# Minibinder design review: a PIG-L family deacetylase

The target is a PIG-L family deacetylase from a Candidatus Helarchaeota archaeon.

Target sequence: MVLTRIFFAPHEDDAVLSSGGLILHSLENGINVVIVYMTDGSACYLVNNMDVGKTLEEIAKIRKTEALQCCEVLCVPFSNIQFLEIPDQHLNEPQHFASALDIVKIILNSYSNIEAFVPVAKNPHPDHQATHDIVVKAVEELGIRREIPIYQYGLHRSIRGKADLKFKLTPEMVKKKIEAYNCHRSQKFIKVNDIAAQNDEERFKLLKR

Starting binder sequence: MSEFDFYIIEALREMQKNGNGDPEEELRELMEEFGLTIEELEEIIENIAEFHPELREFREVIRRLKRR

The predicted pose of the binder on its target:
């Protein structure tokens, strides 16, 4: 039974920043990889006090294109990429939360041997916290909580203490991760992302059952 | 926005609201939480201060922390 790793990303750059090496490694070793982008990432300039002369709809289209280019570098098949397109900053609102929950349950039911990857809990970013909560709730409502591991990721070395899964990237993998992240041209003004993309160790903590 | 950008910006804003804390110690705690070197945090703060002018005071806080 083929293992499927499903990465739930609040925004278009979160999967490559947290897990680009693990994604490359998984695909290289015959593990199926699915990436689920929860929001459209459209508020990235607004929350940084920037006016780039584009509507939220235009920014969402740019970020979707960048995510597809990023996934191409990571070798993720197009058919394994899902965009829920919830408005950025609004995933925790009840109607959006409920809609995303229904879609995530459908996605989880499409695979039989799953490892799920979600942002760490207790996150001040509402979309990160909502992504974590949606996936956990979906797994519980489907009655599969005991059957699948849920791993929590951070972007840099933010998983403190003992990590339950640590993945060390080769220099070649780091170079490929950076290449994939560089497809996110709209995000290159954010220095912390450059630092995260250069990270040669990805850390994950198993969510206790 | 990435988790680090939002989290760091909100942490710095909270430090400003709570004016009773020791900002150097709070930055040290932030470094430990995210596994950041002082050089990495300095680069992040310089970048944040460019787009969030209200947070520029943390440039001097990190410089003081580096001198220790």
């Amino acid at each position: 039974m083929v293992l499927t790793r499903i990465f739930f990303a609040p925004h278009e750059d979160d999967a490559v920043l947290s897990s680009g090496g693990l994604i490359l490694h998984s695909l290289e070793n015959g593990i199926n990889v699915v990436i689920v982008y929860m929001t459209d990432g459209s508020a990235c300039y607004l929350v940084n006090n920037m006016d780039v002369g584009k509507t939220l709809e235009e920014i969402a289209k740019i970020r979707k294109t960048e995510a597809l280019q990023c996934c191409e570098v990571l070798c993720v098949p197009f058919s394994n990429i899902q965009f829920l397109e919830i408005p950025d900053q609004h995933l925790n609102e009840p109607q959006h939360f409920a809609s995303a929950l229904d879609i995530v349950k459908i996605i989880l039911n499409s695979y039989s041997n799953i490892e799920a990857f979600v942002p760490v809990a207790k996150n001040p970013h509402p979309d990160h916290q909502a992504t974590h909560d949606i996936v956990v709730k979906a797994v519980e409502e489907l009655g599969i909580r005991r059957e699948i591991p849920i791993y929590q990721y951070g972007l840099h070395r933010s998983i403190r203490g003992k990590a339950d899964l640590k993945f060390k990237l080769t220099p070649e993998m780091v170079k490929k991760k950076i290449e994939a992240y560089n497809c996110h041209r709209s995000q290159k003004f954010i220095k912390v992302n450059d630092i995260a993309a250069q990270n040669d160790e990805e850390r994950f903590k198993l969510l206790k059952r | 926005m990435s988790e680090f950008d939002f989290y760091i910006i909100e942490a710095l804003r909270e430090m400003q609201k709570n004016g009773n804390g020791d900002p150097e110690e709070e930055l040290r705690e932030l470094m430990e939480e995210f596994g950041l070197t002082i050089e990495e945090l300095e680069e992040i703060i310089e970048n944040i201060a460019e787009f969030h002018p209200e947070l520029r005071e943390f440039r001097e806080v990190i410089r003081r922390l580096k001198r220790r």

All structures and binding outcomes here are computed predictions, and none has been measured.

## Helix 1 against the target's loops

F6Y is predicted to be binding-neutral. Binder F6, in helix 1, lies against the loop formed by target P124, H125 and P126, and tyrosine rests on the same residues. The ring probably does the work, since the added hydroxyl finds no hydrogen-bond partner. The starting design remains the current lead.

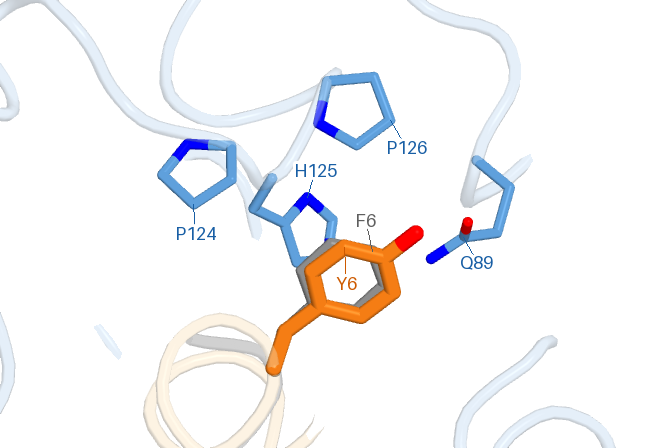
F6Y beside target Q89, P124, H125 and P126, with the old side chain in gray, the new one in orange and target residues in blue. These views use one predicted model apiece and draw its polar contacts as dashes; the description keeps to bonds found in a majority of the models.

Compared with the current lead, the F6I mutant shows a predicted loss of affinity. It cannot be placed reliably on the target, so there are no new contacts to read. Isoleucine is hydrophobic but branched, which suggests that the target's proline and histidine rings prefer the flat face that phenylalanine and tyrosine share. The substitution is dropped.

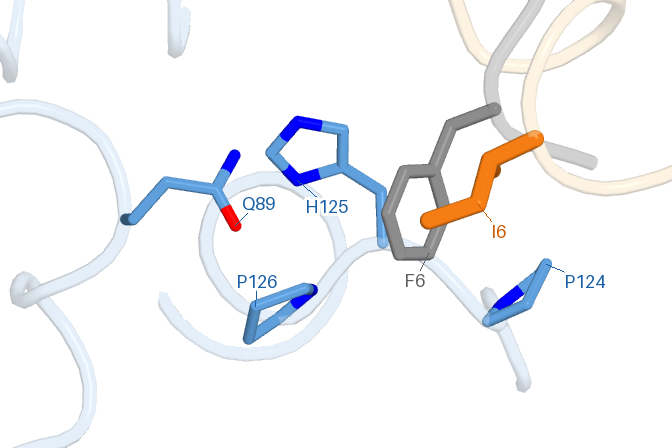
F6I with target Q89, P124, H125 and P126.

For D5H, the computed verdict is stabilizing for binding. Binder D5, also in helix 1, sits against target I190 and V192, an awkward setting for a carboxylate. Histidine keeps the I190 contact and adds a hydrogen bond to target N48, while binder F6 slips off target P126. A largely neutral ring that can both pack and hydrogen-bond plausibly suits this mixed surface better. This mutant becomes the current lead.

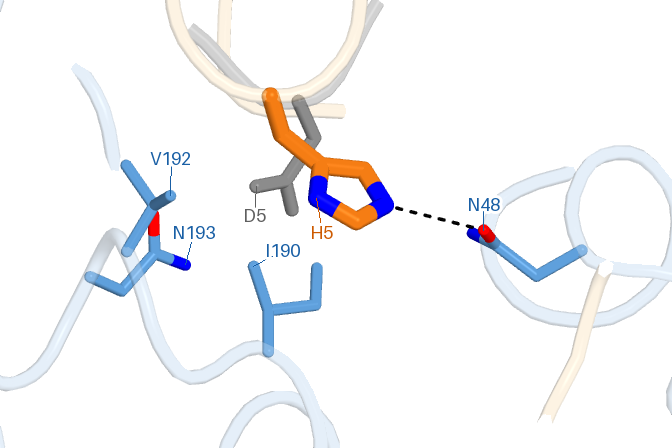
D5H among target N48, I190, V192 and N193.

## The hydrophobic patch and the arginine edge

The predicted binding call for F6Y, E33D and I44V together is a gain. Binder Y6 keeps the contacts with target P124 and H125. In helix 2, D33 retains the backbone hydrogen bond to target R160 and now packs and forms a salt bridge with target R157, which releases binder G35 and E40. In helix 3, V44 holds target V192 but gives up I195, which binder L36 picks up. Binder F4 also reaches target A196, and binder F34 reaches target L155.

F6Y made little difference alone, but the gain cannot be assigned to any one substitution. All three enter the current lead.

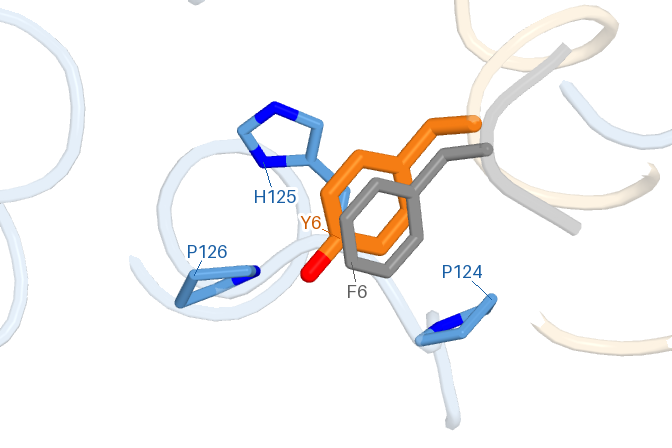
The F6Y substitution of this mutant, with target P124, H125 and P126.

E32D is expected to leave binding about the same. This helix 2 position hydrogen-bonds to target R160 through its backbone, and the shorter side chain preserves that bond. Neighboring binder D33 loses its salt bridge with target R157 at no evident cost, hinting that the pairing is dispensable. The current lead keeps E32.

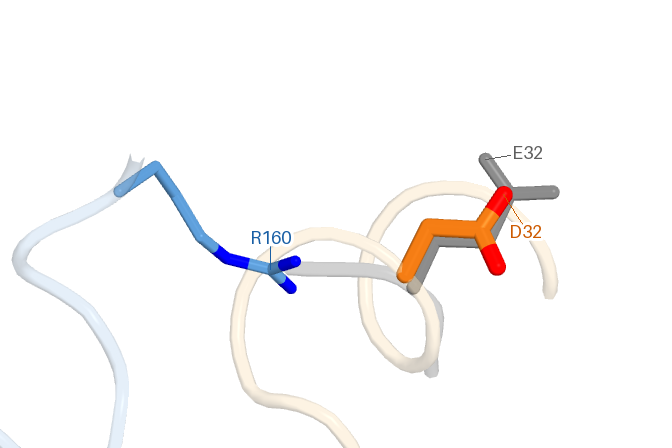
E32D next to target R160.

Relative to the current lead, the H5K mutant shows a large predicted loss of affinity. Binder H5 hydrogen-bonds to target N48 and, in this lead, packs against both I190 and V192. With lysine, no dependable bound arrangement emerges. Both charged residues tried here fare worse than histidine, so the site likely favors a compact, mostly uncharged side chain. H5 stays.

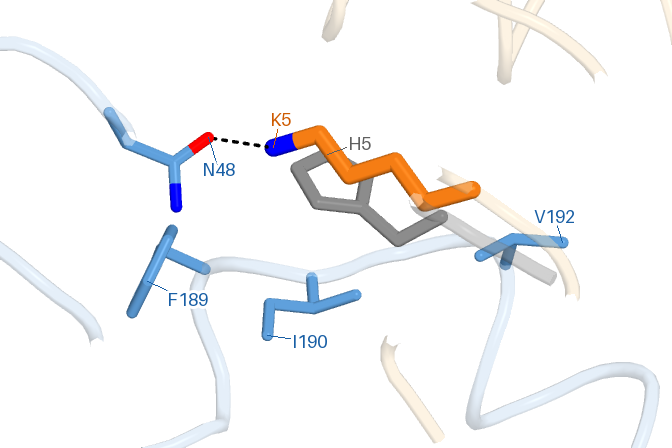
H5K with target N48, F189, I190 and V192.

F4A is judged stabilizing for binding in the prediction. Binder F4, early in helix 1, touches target V192 and A196, and alanine keeps only V192. The contacts alone do not explain why less packing should help. The ring may crowd the interface, or alanine's strong helical preference may steady the start of the helix. A4 joins the current lead.

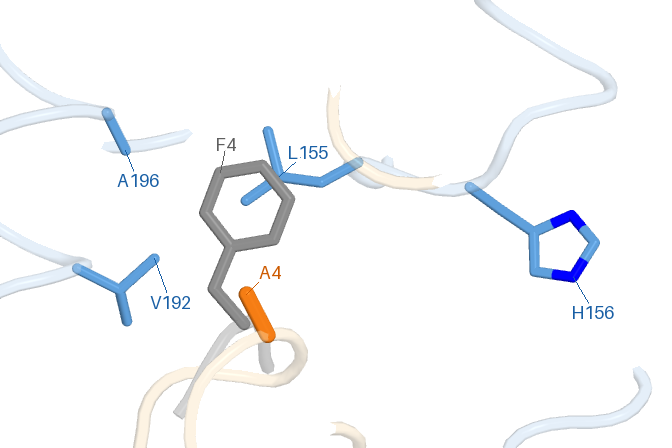
F4A near target L155, H156, V192 and A196.

The computed call for D33E, which restores the starting residue, is essentially no change. The salt bridge from binder D33 to target R157 disappears, and glutamate only grazes target H156, S158 and R160. Binder F34 gains contact with target H156. As with E32D, the salt bridge seems to contribute little, as is common for ion pairs exposed to water. D33 is retained.

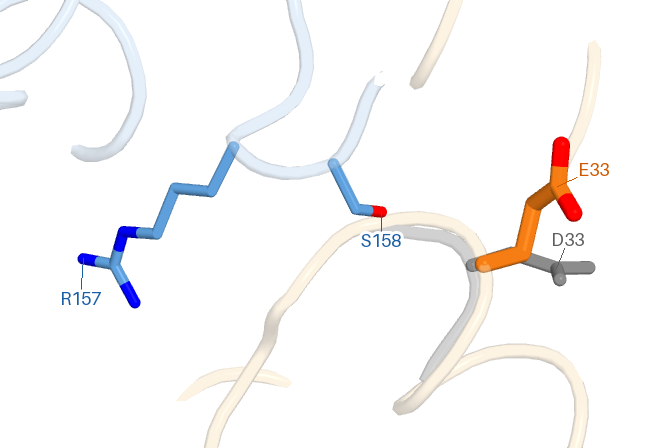
D33E beside target R157 and S158.

The combination of F34Y, G35D and E43W is a predicted loss for binding. At the end of helix 2, binder Y34 rests on target H156, whereas phenylalanine rested on L155. In the following loop, G35 hardly reached target R160, but aspartate forms salt bridges with target R160 and R203. In helix 3, W43 packs against target K191 and I195 but cannot keep glutamate's salt bridge to K191. Binder E3 also stops packing on target N123.

The new ion pairs are not enough to make this mutant competitive, though no single substitution can be blamed. None is carried forward.

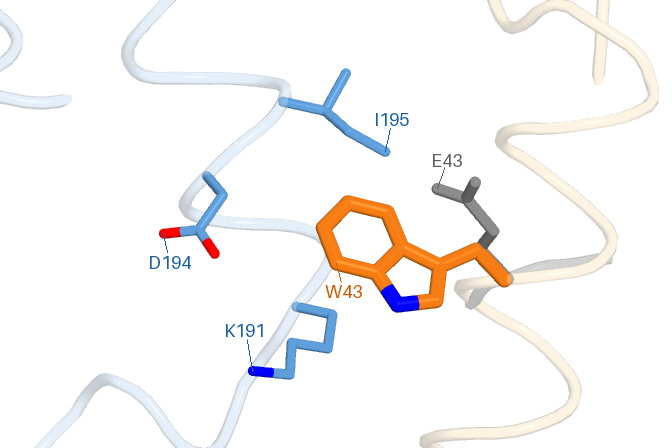
The E43W substitution of this mutant, with target K191, D194 and I195.

## The N-terminus and helix 3

Against the current lead, the binder carrying E3K shows a steep drop in predicted affinity. Binder E3, at the start of helix 1, packs against target N123 and hydrogen-bonds to it. The lysine mutant has no trustworthy docked position. Charge reversal is a plausible cause: the target carries several basic residues around this site, and a positive charge is also unfavorable at a helix's N-terminal end. E3 stays.

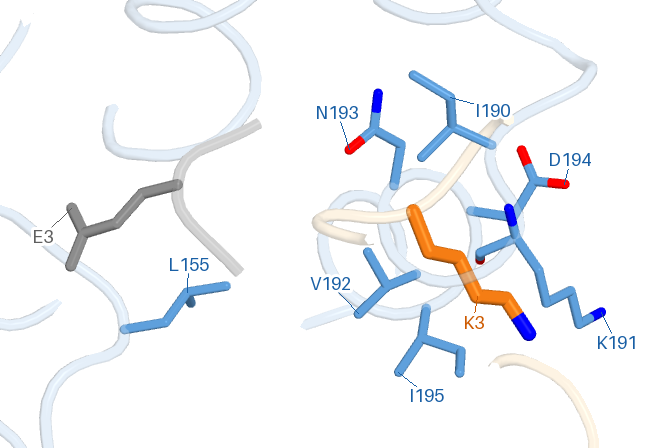
E3K, laid onto the earlier design's pose, with target L155, I190, K191, V192, N193, D194 and I195.

For M1Q, the modelled verdict is neutral for binding. Binder M1 packs against target V47 and makes backbone hydrogen bonds to target H11 and H128. Glutamine trades these for a hydrogen bond to target N48. The terminus appears able to settle in more than one way, and the current lead keeps methionine.

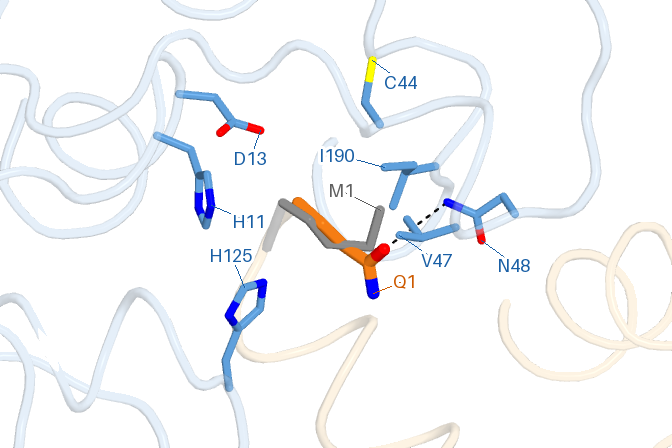
M1Q among target H11, D13, C44, V47, N48, H125 and I190.

The predicted binding call for E40W is a loss. Binder E40, in helix 3, leans on target I195. Tryptophan does the same without finding another partner, and binder E3 no longer packs against target N123. The local contacts offer no clear explanation, although the bulky indole may disturb how the binder sits. It is not kept.

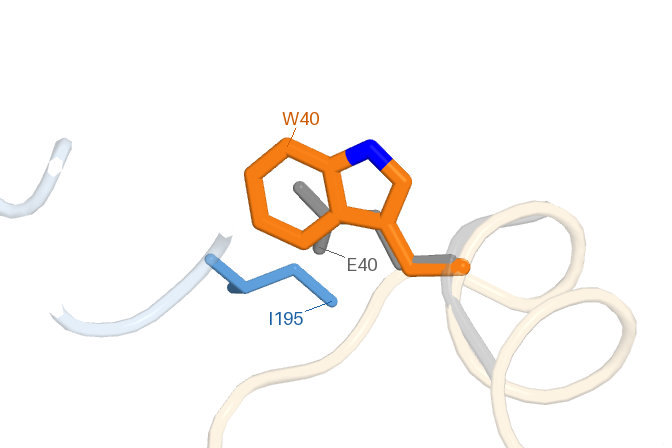
E40W against target I195.

V44Y is a large computed loss for binding. Tyrosine still touches target V192, as binder V44 does, but the surrounding interface loosens. Binder S2 loses its hydrogen bond to target N193, binder A4 leaves target V192, and binder L36 leaves target I195. A new hydrogen bond from binder E3 to target S158 does not compensate. A site that accepts isoleucine and valine probably lacks room for this ring, which would wedge the partners apart. V44 is retained.

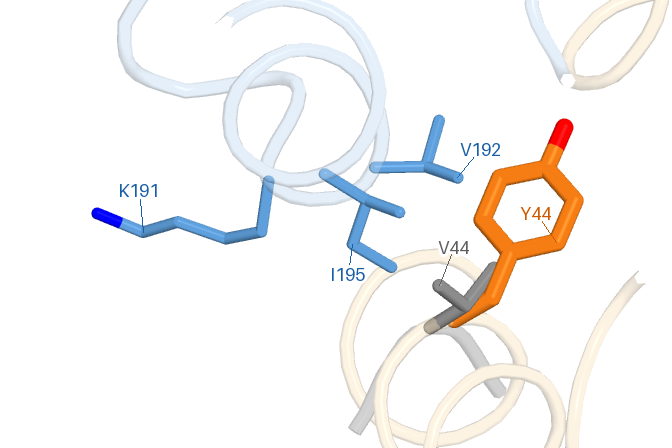
V44Y with target K191, V192 and I195.

## Helix 3 and the neighboring loops

Compared with the current lead, the F51E mutant shows a severe loss of predicted affinity. Binder F51, at the end of helix 3, nestles against target N48, M50 and F189, with a backbone hydrogen bond to target N49. Glutamate keeps only the M50 contact. The likely cost is twofold, with aromatic packing removed and a charge set against a nonpolar surface. F51 stays.

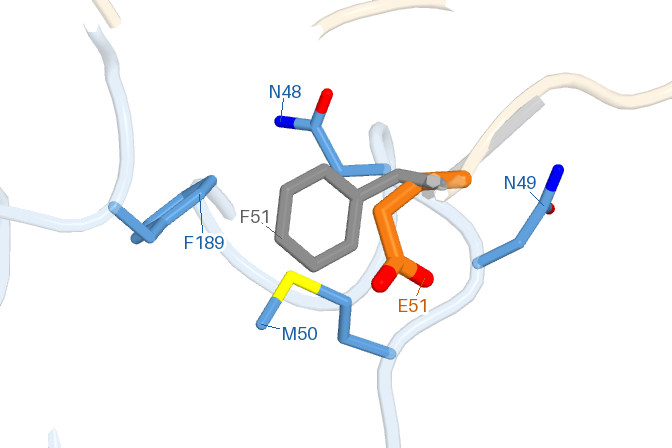
F51E beside target N48, N49, M50 and F189.

Taken together, M1Y, D33Y and H52Y are predicted to destabilize binding. Binder Y1 still packs against target V47 and adds C44 and H125, while its backbone hydrogen bonding moves from target H11 and H128 to D13. Binder Y33 exchanges the salt bridge with target R157 for contact with S158, and binder L36 reaches target H156. In the loop after helix 3, Y52 gives up histidine's hydrogen bonds to target N48 and N49 for one to the backbone of target V47.

The added aromatic surface may not repay the disrupted polar contacts, but the individual effects cannot be separated. The current lead is unchanged.

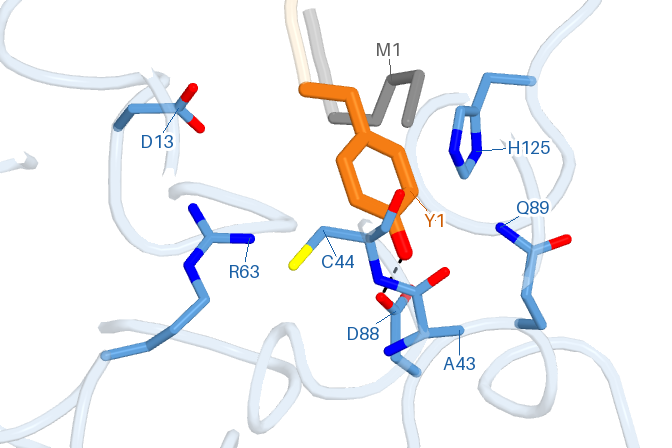
The M1Y substitution of this mutant, with target D13, A43, C44, R63, D88, Q89 and H125.

The binding call for E43Q is no appreciable change in the prediction. Binder E43 lies along target K191 and forms a salt bridge with it. Glutamine keeps the packing and makes a hydrogen bond instead, so a polar group of the same reach seems sufficient. E43 remains in the current lead.

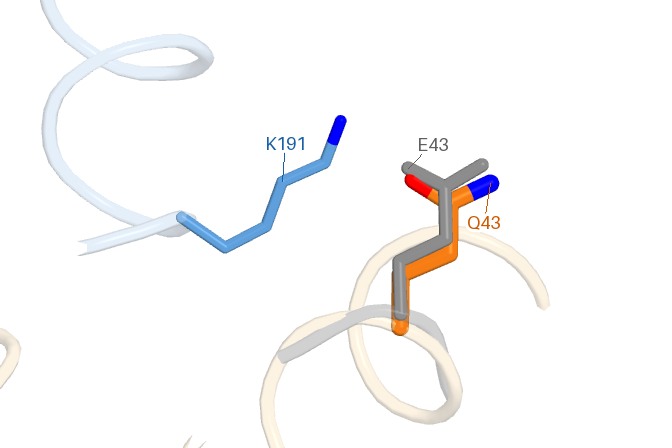
E43Q alongside target K191.

E40Q is a predicted gain for binding. Glutamine packs against target I195 just as glutamate does, and the contact changes occur elsewhere. Binder Y7 gains packing and a hydrogen bond with target H156, binder D33 also packs against H156, and binder E3 lets go of target N123.

Removing an unpaired charge beside I195 without adding tryptophan's bulk may allow a better fit. The gain also suggests that losing the N123 contact is not, by itself, what hurt earlier mutants. Q40 is carried forward.

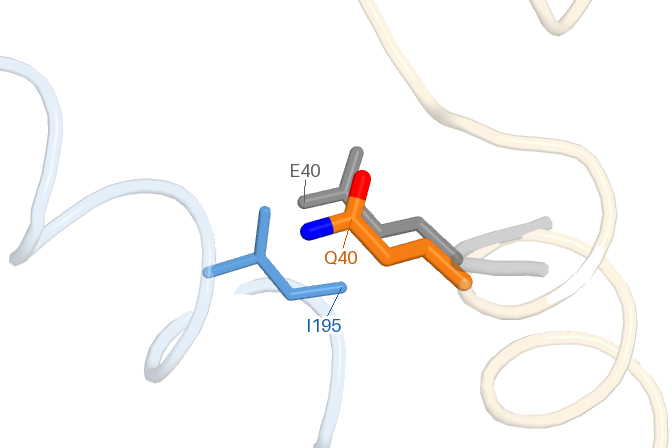
E40Q against target I195.

## The assembled interface

The E40Q mutant is the best design overall, carrying F4A, D5H, F6Y, E33D, E40Q and I44V relative to the start. Its predicted binding is far better than that of the starting design, and its interface is modelled with confidence.

Final binder sequence: MSEAHYYIIEALREMQKNGNGDPEEELRELMEDFGLTIEQLEEVIENIAEFHPELREFREVIRRLKRR

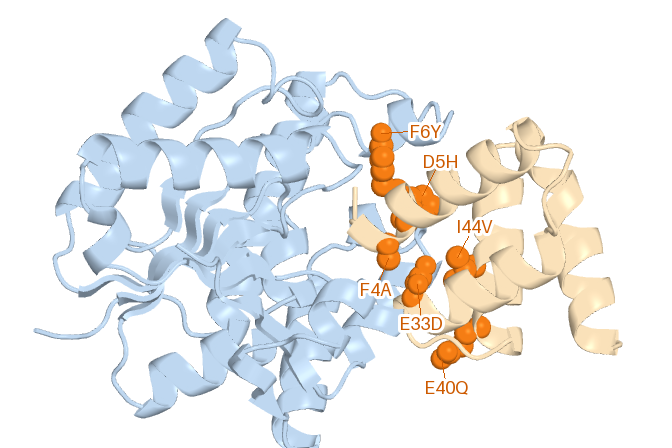
The whole final complex, with the target in pale blue, the binder in pale orange and the side chains that differ from the start as orange spheres.

## What this target wants

The predictions favor aromatic rings at two sites: phenylalanine or tyrosine at binder position 6 against target P124 to P126, and phenylalanine at position 51 against target M50 and F189. Around target V192 and I195 they favor modest side chains, with alanine at binder position 4, a small aliphatic such as valine at 44 and neutral glutamine at 40. Histidine is the preferred residue tried at binder position 5, where it spans target N48 and I190, and glutamate is strongly preferred to lysine at position 3.

The periphery is more forgiving in these models. Binder positions 32 and 33 accept either acidic residue, and positions 1 and 43 accept glutamine, so individual salt bridges appear to be a low priority. Binder S2, Y7, F34, L36 and N47 also contact the target, but none was varied alone.

The predictions argue against lysine at binder positions 3 and 5, isoleucine at 6, an acid at 51, and bulky aromatics at 4, 40 and 44. They favor matching size and charge to each site over simply adding contacts.